# Designing a minibinder against TrmO

The target was tRNA (N6-threonylcarbamoyladenosine(37)-N6)-methyltransferase TrmO from Caldiarchaeum subterraneum.

Target sequence: MKNFPMEYIVMKPVGFVRVGMPVDKSVEWDRWKNVSEIEILPEYREGLTGLSDYSHVFVLFFLHLEKRCELLVRPRHRPDIPVVGIFSTRSPTRPNPIGLAVCQITEITQQGLKVLGLDAYSGTPVLDIKPYDYYDVFTEIKVPEWFKQLWRESKHRSEP

Starting binder sequence: DDDDELDIELFLEFLERLEEDLGLDFEVEEEEIYRDKVGDKEVIVIVAEARVSENRFLHIRFLMIRKEGEKEPESYSILIVEFTRRR

Structure prediction before any mutation:
């Protein structure tokens, strides 16, 4: 490659997941019952000011262990589900492996925050936190049929 | 495998320019390469960790898209995440 422009983006995490999903799969973990702790780096902690007035946040995190990129995927690798583009999924095997979770704040601390709903391993770099507010709420949405099928399978497991 | 060596050589060339741009001296400690085919193109990802200093590291993700049969990528992107590893 001769004389091509070099373009890159450098990101510095604002924090990391201090307590999150255990790597040990034998440990039971439910993202909606087990609190995750996010530590914010000291130089950015003033950015937490006012965050306690929100109940929910977006957490953007870096899937640093993901090394694959598949522009076409079959969700859950199921033969009864069509191949779709990566942007039609939340699969980690994407061009920029950024995770996104909407989390419920349980506590704002001096060093960070505690949340429910985070699906990131302990040690995961946190790239950004944004408040979840009225602009993010949609009461009517459409999703593909394959998504509805997977959703129904998961809801039945959760119902008493 | 032979394609991996070419792609790694391209990656190393980018690293030299990245060192120059950032004013840093990297030591690449780990690297892995992955590829997937989409139509007549390949998507190639090279992930490396490079040490900048005793506790400072760069996670470098180099993504290329190459038309099948060509040596030069038609597009690329580089994502760098700087982190500290404590022991």

Every structure and binding outcome that follows was computed, and none was measured.

## 1. R61L + I80V

We began with R61L + I80V, which was predicted to bind far worse than the starting design, our first reference. From strand 3, the binder's Arg61 had hydrogen-bonded to the backbone of target Glu66, Arg68, Arg94 and Pro95. Ile80, in binder strand 4, had packed against target Tyr8 and Val10.

Leucine's side chain cannot donate hydrogen bonds, which suggested one explanation. But the variant could not be placed reliably on the target, and either mutation might have been responsible.

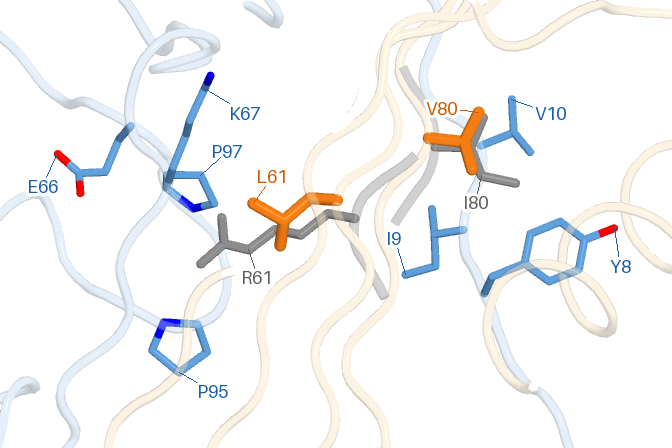
R61L + I80V near target Tyr8, Val10, Glu66 and Pro95, with old side chains in gray, new ones in orange and target residues in blue. Dashes in these pictures mark polar contacts in a single prediction; some don't hold up in repeat predictions, and the text doesn't count them.

## 2. L22H + E32I

Predicted affinity was lower with L22H + E32I. In binder helix 1, Leu22 had only grazed target Tyr8, whereas histidine packed against it and formed a hydrogen bond. In strand 1, isoleucine kept Glu32's packing against target Lys67 but, being uncharged, gave up the salt bridge. Binder Ile80 also lost touch with Tyr8. These losses may have outweighed the new hydrogen bond, and the reference stayed.

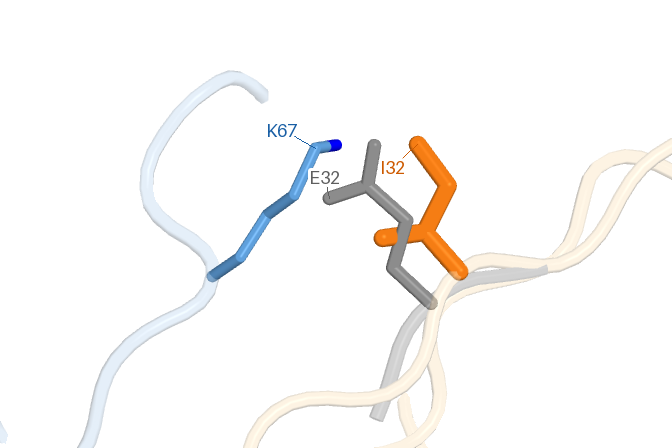
E32I beside target Lys67.

## 3. E13D + I80V

E13D + I80V left predicted binding about the same, so neither mutation was kept. Binder Glu13, in helix 1, had just brushed target Met1, and aspartate made no lasting contact. Val80 no longer reached target Tyr8, but it still packed on Val10 and held the backbone hydrogen bonds to Ile9 and Met11 that paired binder strand 4 with the target's strand.

Now think back to variant 1. Since valine was tolerated here, R61L became the likelier cause of that loss.

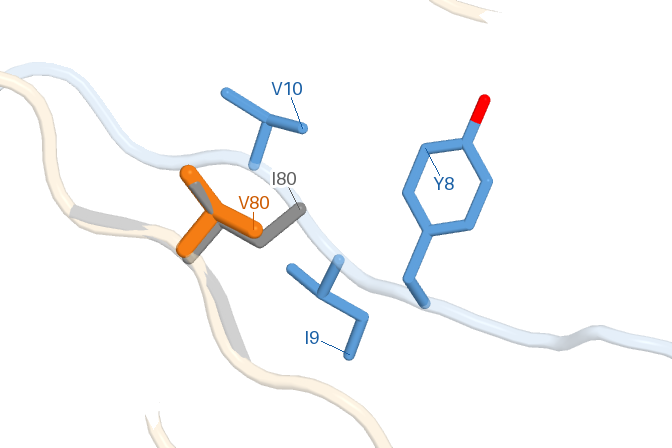
I80V beside target Tyr8, Ile9 and Val10.

## 4. H59W + R61D

The calculation disfavored H59W + R61D, both in binder strand 3, and the reference stood. His59 had rested against target Phe62 and His64, where tryptophan would need more room. Aspartate at 61 put a negative charge where arginine had donated hydrogen bonds, presumably a poor match for backbone carbonyl oxygens. With no dependable model of the complex, both explanations remained inferences.

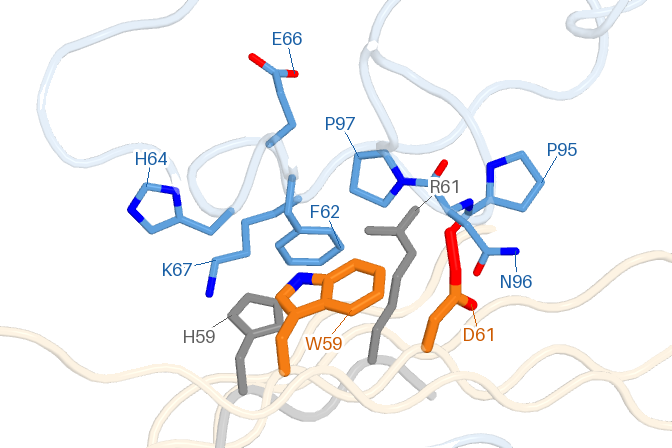
H59W + R61D with target Phe62, His64, Glu66 and Pro95.

## 5. L22F + L63Q

L22F + L63Q was computed to be strongly unfavorable and was dropped. Binder Leu63, in strand 3, had packed on target Cys69 and Pro95, a largely nonpolar surface that might not suit glutamine's amide. Phenylalanine at 22 added bulk where the helix had skimmed target Tyr8. The binding arrangement became uncertain, and the two effects could not be separated.

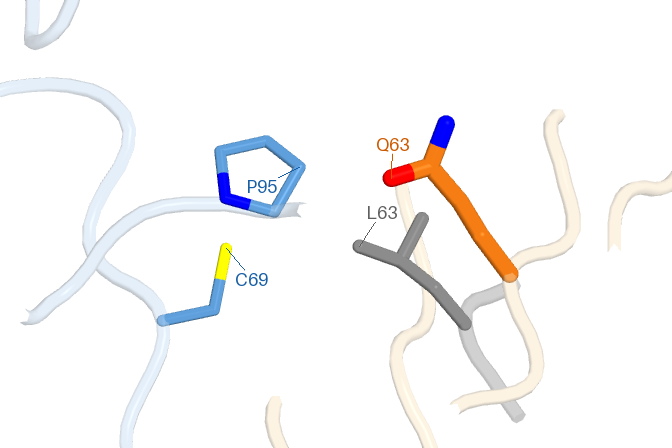
L63Q beside target Cys69 and Pro95.

## 6. L79M + E82Y

With L79M + E82Y, both in binder strand 4, predicted affinity hardly moved. Methionine kept Leu79's contacts with target Met11, Phe62 and Asn96, and also reached Ile98. Tyrosine lost Glu82's packing and salt bridge with target Lys12 but preserved the backbone hydrogen bond to Met11. A gain might have offset a loss, or neither might have mattered much. We kept the reference.

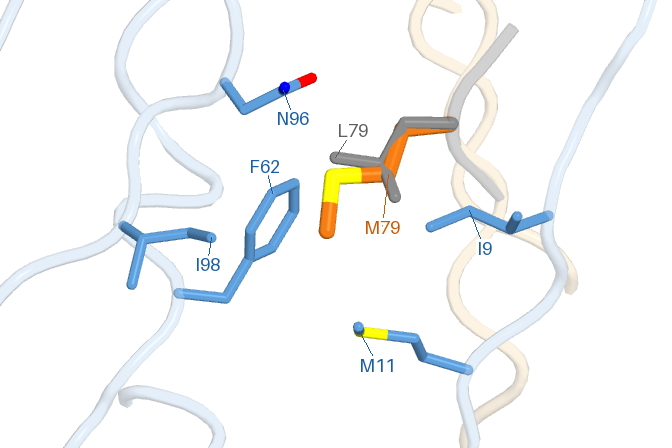
L79M among target Met11, Phe62, Asn96 and Ile98.

## 7. R17T + L79F

The calculation neither favored nor disfavored R17T + L79F, and it was set aside. In binder helix 1, Arg17 had packed on target Met6, while the shorter threonine only brushed Phe4. Phe79 stayed against target Met11 and Phe62 and exchanged Asn96 for Pro97. Taken with the previous variant, this suggested that the patch accepted hydrophobic side chains of several shapes.

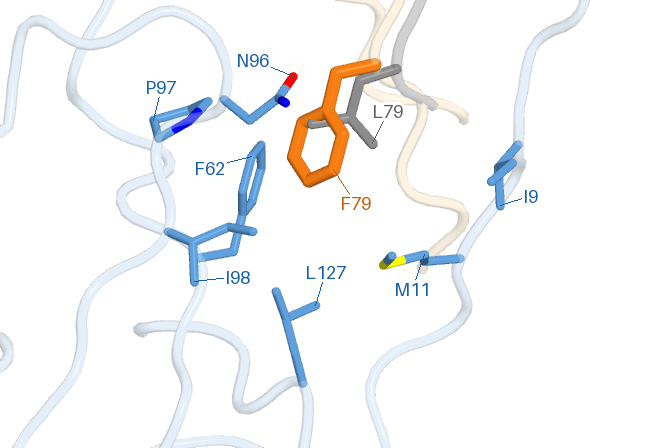
L79F among target Met11, Phe62, Asn96 and Pro97.

## 8. R61N + V81F

R61N + V81F was predicted to bind worse and was not retained. Asparagine can donate hydrogen bonds, but it was probably too short to span the target loops that binder Arg61 had bridged. In binder strand 4, Val81 had sat against target Pro13 and Phe62, where phenylalanine might have been crowded. No trustworthy placement emerged to test either idea.

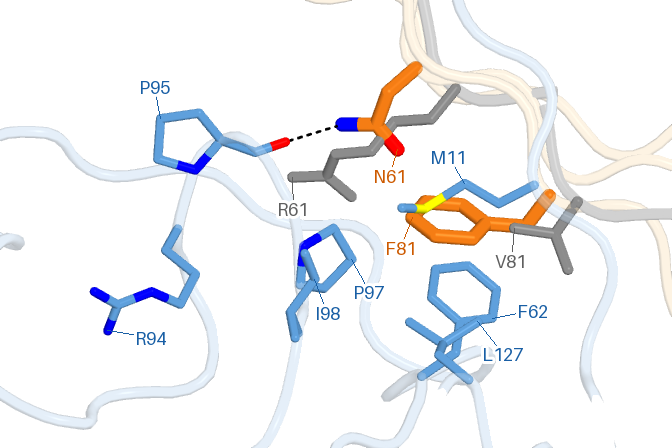
R61N + V81F with target Met11, Phe62, Arg94 and Pro95.

## 9. E32Y + R61K

For E32Y + R61K, predicted affinity fell, leaving the reference in place. Binder Lys61 still hydrogen-bonded to the backbone of target Arg94 and Pro95, but it let go of Glu66 and Arg68. That made chemical sense, because lysine ends in a single amino group, while arginine's broad guanidinium can donate in several directions.

Binder Tyr32 packed on target Lys67 without the salt bridge, so it may also have contributed.

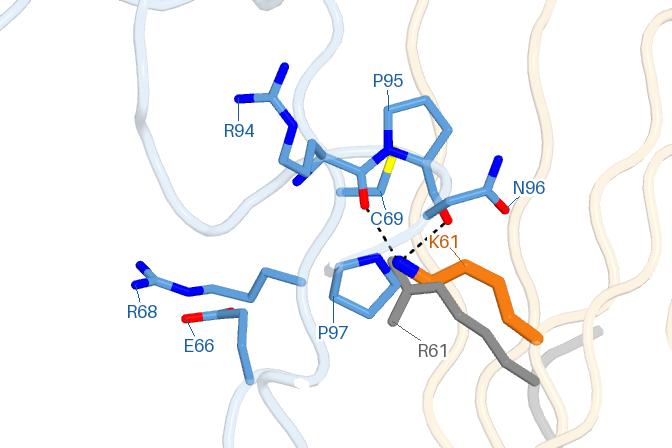
R61K among target Glu66, Arg68, Arg94 and Pro95.

## 10. F62M + Y76V

F62M + Y76V was predicted to bind far better and became the new reference. Binder position 62, in strand 3, made no steady target contact as either phenylalanine or methionine. In strand 4, Tyr76 had packed on target Phe4 and Met6, and valine kept only Phe4.

So where did the gain come from? Elsewhere, binder Arg17 gained a hydrogen bond to the backbone of target Met1, binder Pro73 met target Phe4, and binder Val45 met target Cys69, although binder Val38 lost target Leu71. Removing aromatic bulk may have let the target's N-terminal segment settle against the binder. The direct contacts did not explain the gain, and neither mutation could take the credit alone.

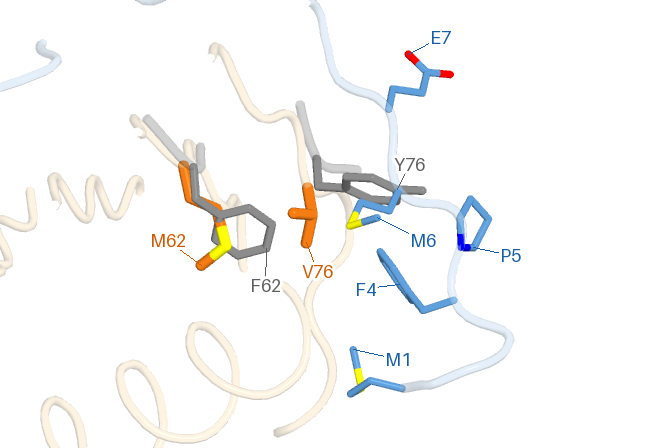
F62M + Y76V with target Met1, Phe4, Pro5 and Met6.

## 11. I78Y + E82G

Against this new reference, I78Y + E82G was strongly disfavored by the calculation and was discarded. Like Ile78, binder Tyr78 packed on target Met6 and Tyr8 and paired with the backbone of Glu7 and Ile9. Gly82 kept the backbone hydrogen bond to target Met11.

Elsewhere, binder Arg17 lost its hydrogen bond to target Phe4, and binder Leu79 lost target Ile9. These changes hardly explained so large a drop. Flexible glycine may have loosened strand 4, or tyrosine may have disturbed the nearby packing.

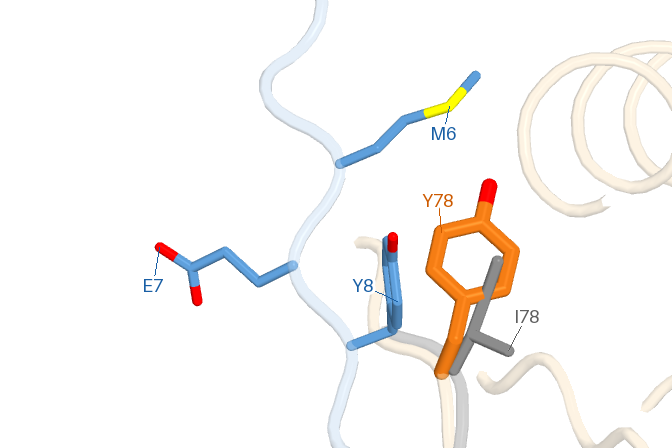
I78Y beside target Met6, Glu7 and Tyr8.

## 12. E32D + I80E

Predicted affinity was much lower for E32D + I80E, so the reference held. Aspartate shortened the binder's acidic partner for target Lys67. Glutamate at 80 brought a charge to where isoleucine had packed on target Tyr8 and Val10, and burying a charge there would likely be costly. The complex could no longer be modelled with confidence.

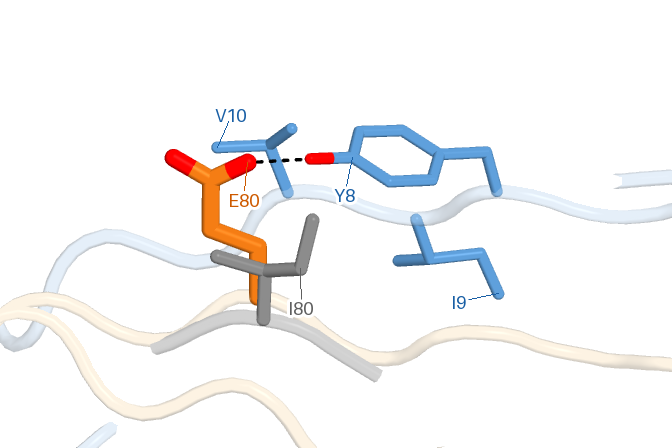
I80E beside target Tyr8, Ile9 and Val10.

## 13. R61L + I78V

R61L + I78V was computed to be very unfavorable and was not carried forward. Leucine again removed the donors that binder Arg61 had offered to the target's loops, while valine trimmed the binder side chain lying on target Met6 and Tyr8. The binder found no well-defined position. The echo of variant 1 pointed toward R61L, though I78V could have added to the loss.

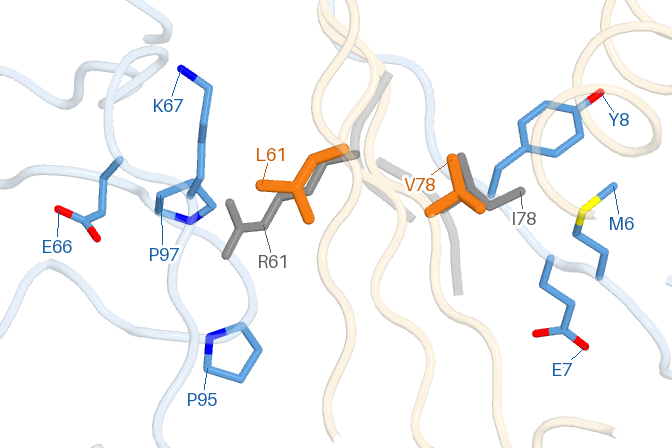
R61L + I78V with target Met6, Tyr8, Glu66 and Pro95.

## 14. E32D + I80V

E32D + I80V was predicted to bind about as well as the reference, which we retained. Binder Asp32 kept the salt bridge to target Lys67. Val80 again gave up target Tyr8 while holding Val10 and the strand pairing.

This variant differed from variant 12 only at position 80, so that large loss could be assigned to glutamate. The site apparently tolerated a smaller hydrophobic side chain, but not an acidic one.

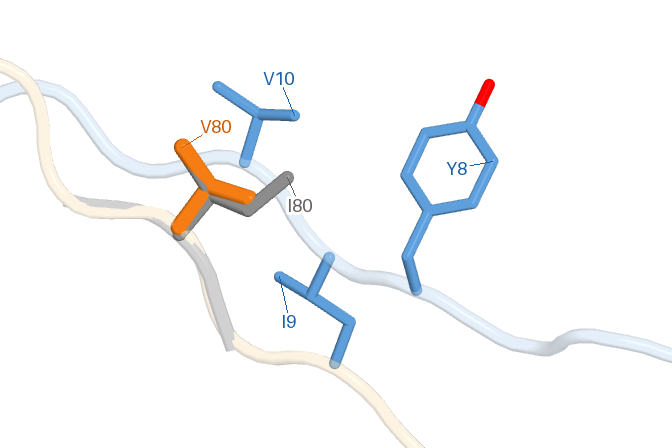
I80V beside target Tyr8, Ile9 and Val10.

## 15. R61W + L79Y

The calculation heavily disfavored R61W + L79Y, and both mutations were dropped. Tryptophan's rigid ring was unlikely to reproduce binder Arg61's spread of hydrogen bonds. Tyrosine brought a hydroxyl to where binder Leu79 had packed on target Ile9 and Phe62. No reliable complex was obtained, but the earlier tolerance of phenylalanine at 79 made position 61 the stronger suspect.

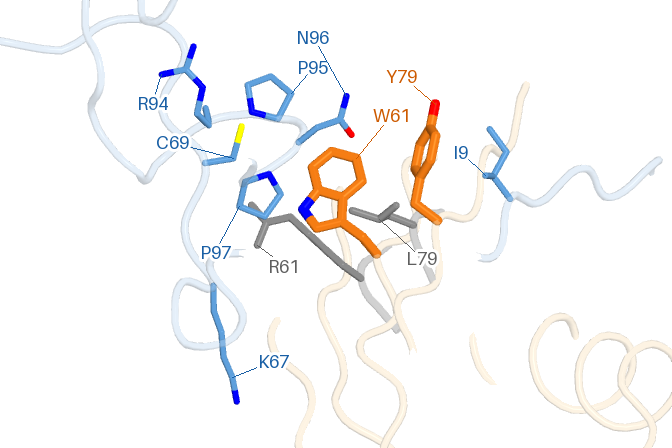
R61W + L79Y with target Ile9, Arg94, Pro95 and Pro97.

## 16. R17A + Y34I

R17A + Y34I was predicted to bind worse, and the reference remained. Here binder Arg17 had hydrogen-bonded to the backbone of target Met1 and Phe4 and packed on Lys2 and Met6. Alanine kept only the Met6 contact. In binder strand 1, Ile34 packed on target Lys67 and Arg68, as tyrosine had.

The contacts therefore pointed toward R17A. Threonine had been tolerated in variant 7, but that was before Arg17 made these hydrogen bonds, so its value probably depended on its surroundings.

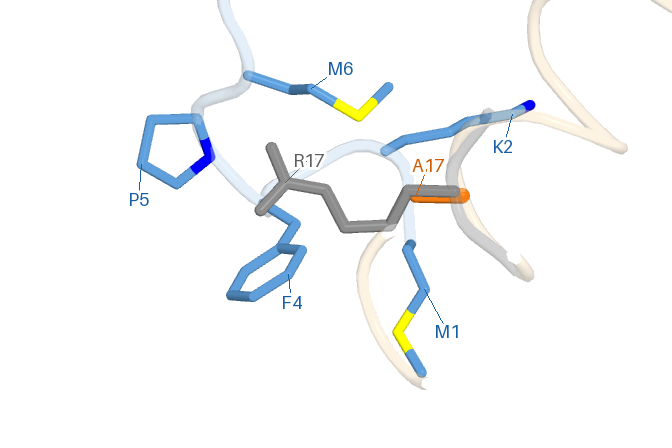
R17A beside target Met1, Lys2, Phe4 and Met6.

## 17. L10I + E82D

Predicted affinity was higher with L10I + E82D, and both mutations were kept. In binder helix 1, Ile10 packed on target Met1 as leucine had, and Asp82 preserved the backbone hydrogen bond to target Met11. The new contacts lay elsewhere, between binder Asp21 and target Met6 and between binder Phe83 and target Pro13. A small adjustment in fit was plausible, but the mutated residues' own contacts did not explain the gain.

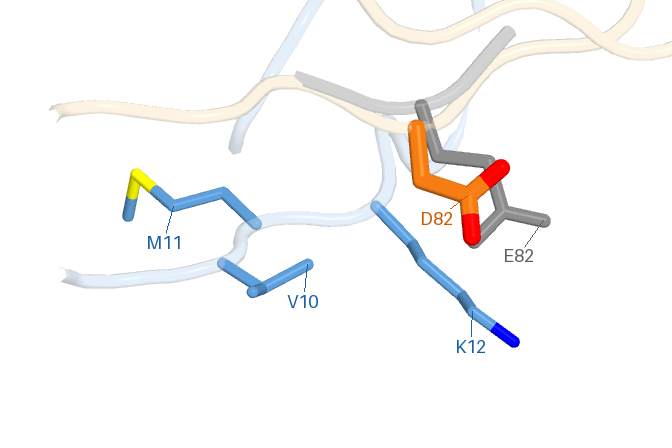
E82D beside target Val10, Met11 and Lys12.

## What the predictions favored

The best design was variant 17, carrying L10I, F62M, Y76V and E82D. It was predicted to bind far better than the starting design, with a confidently modelled interface.

Final binder sequence: DDDDELDIEIFLEFLERLEEDLGLDFEVEEEEIYRDKVGDKEVIVIVAEARVSENRFLHIRMLMIRKEGEKEPESVSILIVDFTRRR

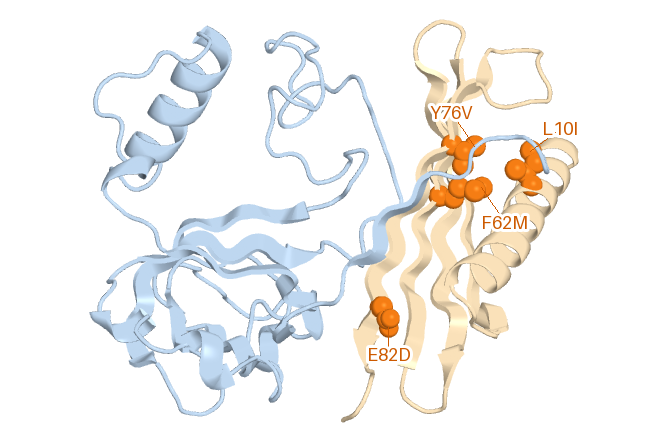
The final complex, with the target in pale blue, the binder in pale orange and side chains that differ from the start as orange spheres.

So what did this target want? Above all, the predictions favored arginine at binder position 61, bridging the backbone of the target loops at Glu66, Arg68, Arg94 and Pro95. Every variant that replaced it was disfavored, although each carried a second mutation.

They also favored an intact strand, from binder 78 to 82, paired with target Glu7, Ile9 and Met11. Position 80 took isoleucine or valine, and position 79 took leucine, methionine or phenylalanine. Along the target's N-terminal segment, the favored designs combined Val76 with Met62, while binder Arg17 held the target backbone. They also kept an acidic residue at binder 32 facing target Lys67, and nonpolar Leu63 against target Cys69 and Pro95.

The clearest things to avoid were glutamate at binder 80 and the loss of Arg61. Less certainly, because the mutations came in pairs, the predictions argued against alanine at 17, glutamine at 63, glycine at 82 and larger aromatic side chains at 22, 59, 78 and 81.